Engineer: The target is thioredoxin from Bordetella: MNRRTLLRSLCTLGGAAAAGAALASKAAGTPSPDPAAALLAQAYPDLEGRSQALSQWKGRPMLVNFWATWCAPCVKEMPELDALSRRYPRVQFVGLAIDTSPNVVKFVAKVPVSYPLLTAGMASIGLMRSLGNGPGGLPFTVVLAADGSIRKQILGPVDPSELDSVLAQLSG
The starting design is a 79-residue minibinder: MDFMDYFKDKLSDEEYEKLKKMYKEFIEILKKSGKYDGKKFELMPGFMQYLKNQLDDEDFKEIEEAFEKGVDERIEKLQ

Predicted structure:
Amino acid sequence: MNRRTLLRSLCTLGGAAAAGAALASKAAGTPSPDPAAALLAQAYPDLEGRSQALSQWKGRPMLVNFWATWCAPCVKEMPELDALSRRYPRVQFVGLAIDTSPNVVKFVAKVPVSYPLLTAGMASIGLMRSLGNGPGGLPFTVVLAADGSIRKQILGPVDPSELDSVLAQLSG
Amino acid sequence: MDFMDYFKDKLSDEEYEKLKKMYKEFIEILKKSGKYDGKKFELMPGFMQYLKNQLDDEDFKEIEEAFEKGVDERIEKLQ
């Protein structure tokens, strides 16, 4: 059943020129008018299953990092993000995992960070893309000023010295 | 490590090769739109959203489950 259905669907997608055009059209046509406000309106479970609203941190500069346990470049940069979070305690760091809570719990037992990790899951991909991440890639970092405006968007690993400069400006 | 490696041995060889072909087609779509520079980031979230739009729910669920098995196996090996 599943094997036969999967093969048929994959073969059907082989005519991807038409499907590809539709996909590209849909992606291009749906930018959020204020994606930072949409992000701050979200609530996601923490690793204990409690819903945590991002709005609880309004009024502080924020660094929001979209990541996953299976994302090697995400994991590689986590120690640097953790160090920055301790260096700039006035900036609220938040990790939004495109992952499941069980995976993140297992992972952080070995690779802890000091800032909150929330499981935003696959449902958050559309919002992540509207924040300036057109391809839907990881890692993706959004830095918000205290007033909620976007100061920086970084698709791919952060440059620690560049990020340090932005965070210093927001803290001072 | 490419996220496609998480599917290795979790799908039949034929299914895996077809999934790789779909990924190459997704990459070509991104290149034509100017949204892809190729080497800085993992595209699994964008690709999963693309697959969700192309496949029926049962096929998509099978792909999700295969990926989760690969991730679970990788996390266990970090022990």
């Amino acid at each position: 059943m599943n094997r036969r259905t999967l093969l048929r669907s994959l073969c059907t997608l082989g005519g991807a020129a038409a499907a590809g055009a539709a996909l590209a059209s849909k992606a291009a046509g749906t930018p959020s008018p204020d994606p930072a406000a949409a992000l701050l309106a979200q609530a996601y479970p923490d690793l204990e299953g409690r819903s945590q609203a991002l709005s609880q941190w309004k009024g502080r500069p924020m660094l929001v990092n979209f990541w996953a346990t299976w994302c090697a470049p995400c994991v590689k940069e986590m120690p640097e993000l953790d160090a920055l979070s301790r260096r700039y305690p006035r900036v609220q760091f938040v990790g939004l995992a495109i992952d499941t809570s069980p995976n993140v719990v297992k992972f952080v037992a070995k690779v802890p960070v000091s800032y909150p990790l929330l499981t935003a899951g696959m449902a958050s991909i559309g919002l992540m893309r509207s924040l300036g991440n057109g391809p839907g890639g990881l890692p993706f970092t959004v830095v918000l000023a205290a007033d909620g405006s976007i100061r920086k968007q970084i698709l791919g690993p952060v440059d620690p010295s560049e990020l340090d400069s932005v965070l210093a400006q927001l803290s001072g | 490590m490419d996220f496609m490696d998480y599917f290795k041995d979790k799908l039949s060889d034929e299914e895996y090769e077809k999934l790789k072909k779909m990924y190459k087609e997704f990459i070509e779509i991104l290149k034509k739109s100017g949204k892809y520079d190729g080497k800085k980031f993992e595209l699994m979230p964008g690709f999963m959203q693309y697959l969700k739009n192309q496949l029926d729910d049962e096929d998509f669920k099978e792909i999700e489950e295969a990926f989760e098995k690969g991730v679970d196996e990788r996390i266990e090996k970090l022990q």
How does it sit?

Analyst: All structures and binding outcomes here are computed, not measured. Binder Y6, M44, P45, F67 and V71 surround target W70. The binder loop around F41 lies along target P135 and L155, helix 3 meets target I125 and R129, and helices 2 and 4 touch the target's N-terminal stretch.

Engineer: What about Y6R/K35D? Y6 rests against target W70 and hydrogen-bonds to its backbone, while K35 touches G134 near the like-charged R129.

Analyst: That is a predicted loss. R6 only grazes W70, and D35 touches target G134 and P135. Losing tyrosine's ring and hydrogen bond may outweigh any relief of repulsion, though the mutations aren't separated.

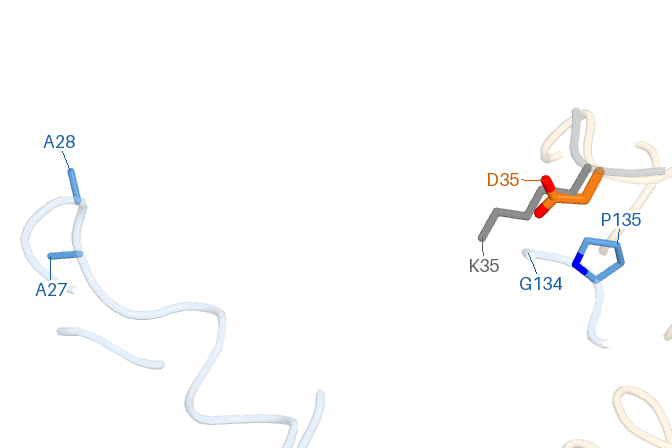
K35D near target G134 and P135, with the old side chain gray, the new one orange and target residues blue. Only one of the repeated predictions is pictured each time, with dashes for its possible hydrogen bonds; the text follows the consensus of the predictions, so the two can differ.

Engineer: And K35L/L43W, where L43 leans on target P135?

Analyst: The pair is predicted to be harmful. L35 hardly reaches P135. W43 meets P135 and G137, but binder L30 and F41 lose P135, suggesting that the bulky ring displaces its neighbors.

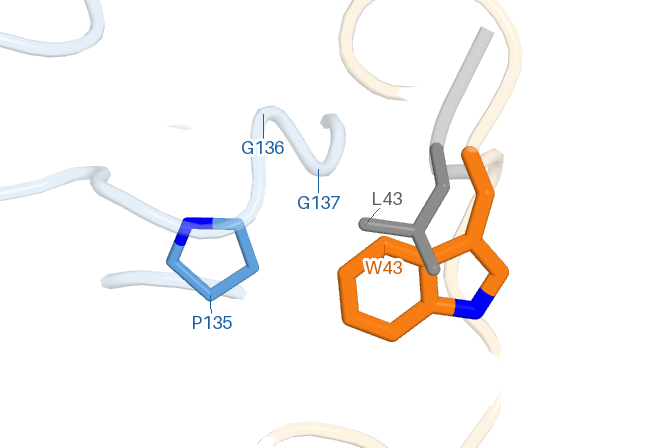
L43W beside target P135, G136 and G137.

Engineer: L43N/E58R changes that leucine again, plus a glutamate with no stable target contact.

Analyst: It gives a predicted loss. N43 keeps little of the P135 contact, and R58 lands near target R8. Weaker nonpolar contact and charge repulsion could both contribute.

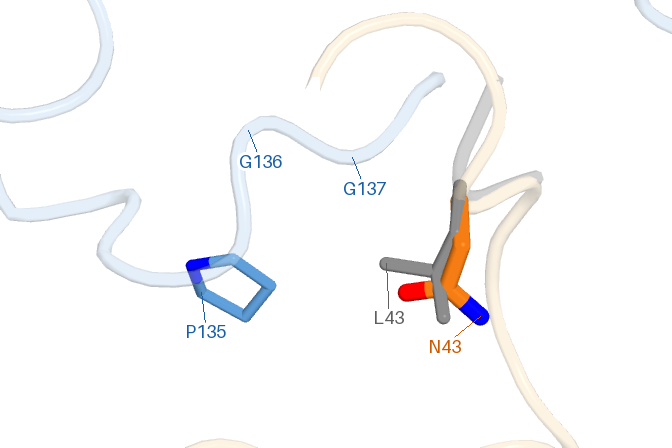
L43N beside target P135, G136 and G137.

Engineer: What does F67V do? The phenylalanine sits against target W70.

Analyst: It brings a large predicted loss. V67 makes no lasting target contact, probably because valine is too short to reach the tryptophan.

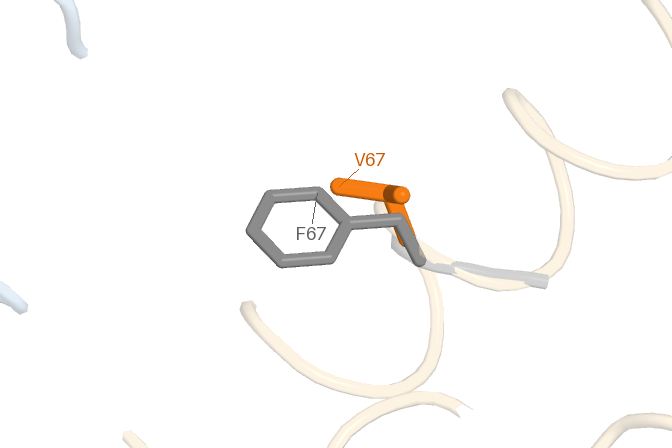
F67V, with the old binder laid onto the new pose and no target residue close enough to draw.

Engineer: And P45D/F67V? P45 nestles among target W70, I125, M128 and L138.

Analyst: This is predicted to be very harmful, and the binder can't be placed reliably. Burying aspartate among nonpolar residues should be costly, but F67V is damaging alone, so P45D's share is unclear.

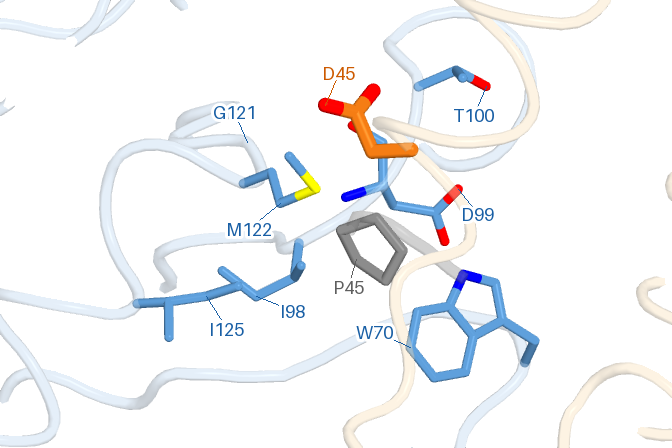
P45D near target W70, I98, M122 and I125.

Engineer: How about E68Q/I75L? E68 has no regular partner, and I75 touches target N103 and K106.

Analyst: That is a predicted gain, and it becomes the baseline. Q68 hydrogen-bonds to N103, while L75 keeps both contacts and adds target F107. Either or both may anchor helix 4 better.

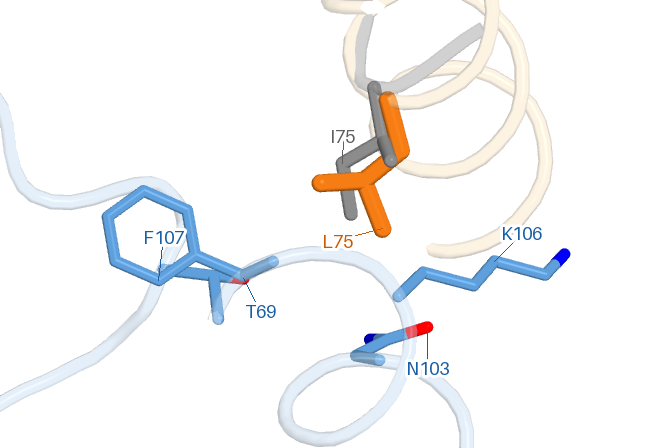
I75L among target T69, N103, K106 and F107.

Engineer: N53E changes a helix 3 residue that doesn't engage the target.

Analyst: It is predicted to be harmless, and the baseline stays. E53 finds no partner either, which likely explains the indifference.

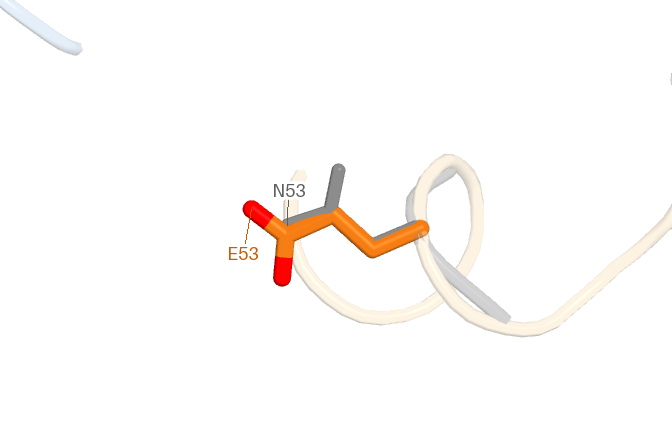
N53E, with no target residue close enough to draw.

Engineer: What of F41A? That ring contacts target P135, L155 and G156.

Analyst: The mutation is predicted to be helpful and joins the baseline. The pose shifts, with A41 against target G137 and L155. A smaller side chain may let the loop settle better, though the contacts alone don't explain the gain.

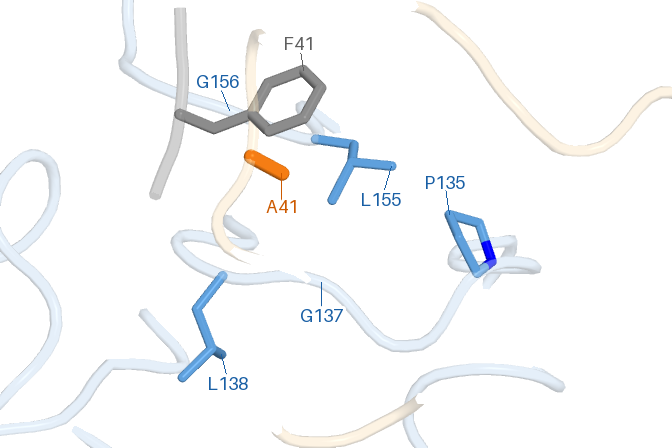
F41A near target P135, G137, L155 and G156.

Engineer: Take K18E/E42S. K18 now has no firm contact, while E42 touches target C71 and P73 and makes a backbone-to-backbone hydrogen bond with L138.

Analyst: The prediction is essentially unchanged, so neither is kept. In a shifted pose, E18 brushes target L7. S42 loses C71 and P73 but retains the backbone bond, which may be what matters there.

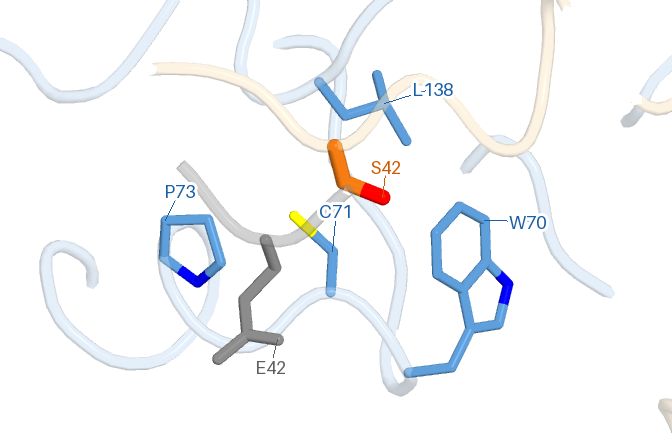
E42S near target W70, C71, P73 and L138.

Engineer: And E42S alone, changing just that glutamate beside C71 and P73?

Analyst: It is predicted to be harmless, leaving the baseline as it is. The pose shifts and the L138 bond again survives, so the glutamate side chain looks dispensable.

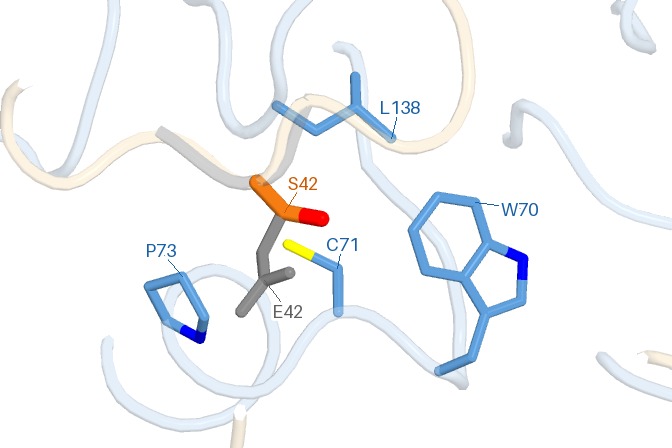
E42S on its own, near target C71, P73 and L138.

Engineer: What happens with P45M? In this baseline, the proline touches target W70, I98, I125 and L138.

Analyst: The result is a large predicted loss, with no trustworthy placement of the binder. Methionine is nonpolar too, so the site probably needs proline's compact shape or its backbone constraint at the start of helix 3.

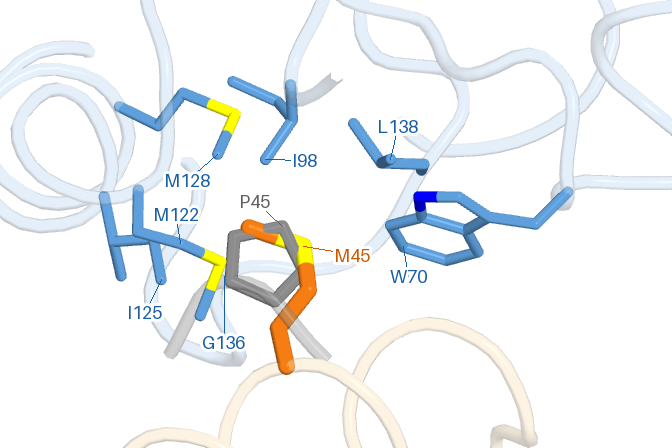
P45M among target W70, I98, I125 and L138.

Engineer: Consider K18E/Q49E. K18 is unengaged, and Q49 touches target I125 and hydrogen-bonds to R129.

Analyst: That is predicted to be neutral and isn't carried forward. The pose shifts, E18 meets target L7 and L10, and E49 keeps I125 while forming a salt bridge with R129. That bridge may be worth little more than the hydrogen bond it replaces.

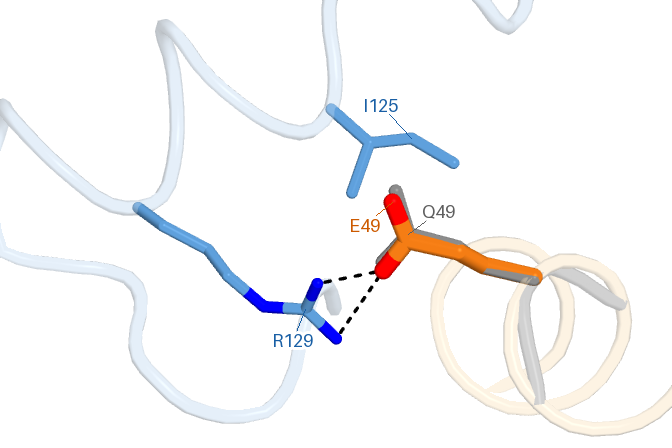
Q49E by target I125 and R129, with the old binder laid onto the new pose.

Engineer: And F67R/L78V? F67 lies against target W70, and L78 against F107.

Analyst: Together they are predicted to be very harmful. R67 scarcely meets W70, V78 loses contact, and the shifted pose breaks binder Q68's bond to N103. As with F67V, losing the aromatic ring is a likely cause, though L78V may contribute.

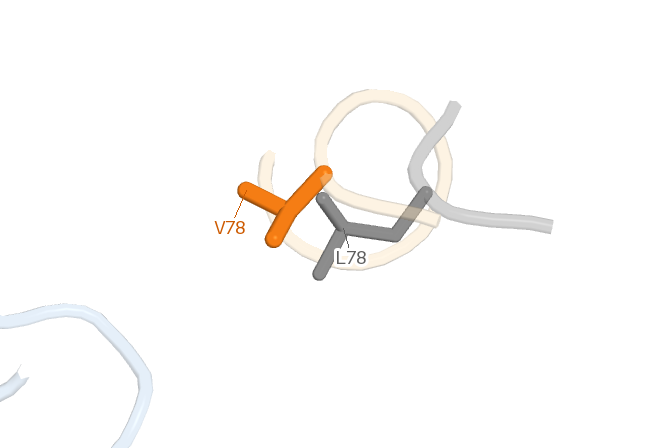
L78V, with the old binder laid onto the new pose and no target residue close enough to draw.

Engineer: How does D37P/E42S fare? D37 has no consistent contact, and E42 still touches target C71 and P73 and bonds to L138.

Analyst: It yields a predicted gain and becomes the baseline. P37 settles against target P135 and L155, and S42 keeps the backbone bond. The pose shifts, taking binder L43 off P135. Since E42S alone is neutral, the proline probably drives the gain, through new nonpolar contact or a stiffer loop.

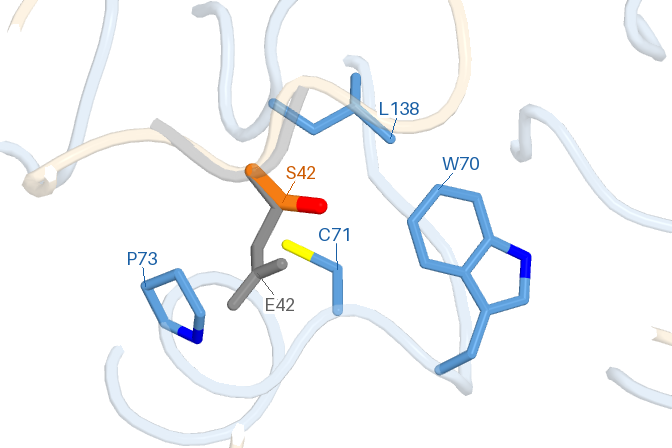
E42S, made alongside D37P, near target C71, P73 and L138.

Engineer: What about Y6E/Q54F? Y6 still holds target W70, while Q54 only skims S9.

Analyst: There is a predicted loss. The pose shifts, and neither new residue holds a target contact. Both variants replacing Y6 fare worse, suggesting that its grip on W70 matters, though neither isolates it.

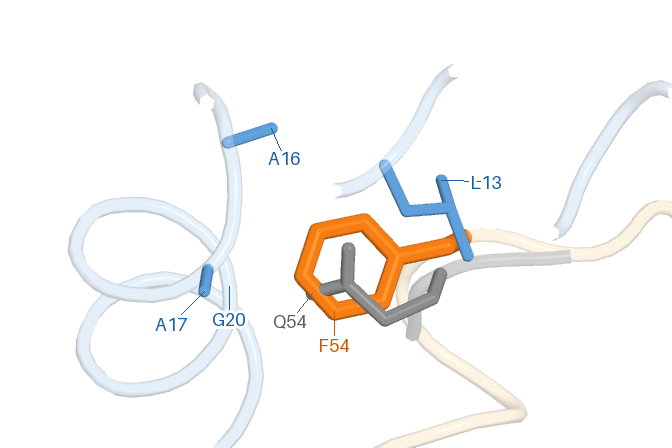
Q54F near target L13, A16 and A17, with the old binder laid onto the new pose.

Engineer: Which design is best overall?

Analyst: The one carrying D37P/F41A/E42S/E68Q/I75L, a large predicted gain over the start with a confidently modelled interface: MDFMDYFKDKLSDEEYEKLKKMYKEFIEILKKSGKYPGKKASLMPGFMQYLKNQLDDEDFKEIEEAFQKGVDERLEKLQ

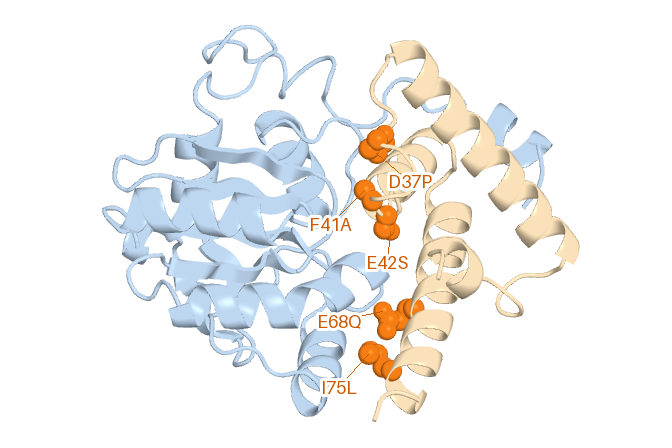
The final complex, with the target pale blue, the binder pale orange and side chains that differ from the start as orange spheres.

Engineer: So what does this target want from a binder?

Analyst: The predictions favor enclosing target W70 with aromatic binder residues Y6 and F67, supported by M44 and V71, and fitting compact P45 between W70, I98, I125 and L138. In the binder's loop, they favor proline at 37 and small alanine at 41 by target L155. Binder 42 and 46 make backbone hydrogen bonds to target L138 and G136, and position 49 accepts glutamine or glutamate opposite R129. On helix 4, glutamine at 68 with leucine at 75 suits target N103, K106 and F107.

The predictions argue against lengthening P45, shrinking F67 or putting a charge in place of either aromatic. Less certainly, they disfavor bulky or polar replacements for L43 and added positive charge near the target's arginines.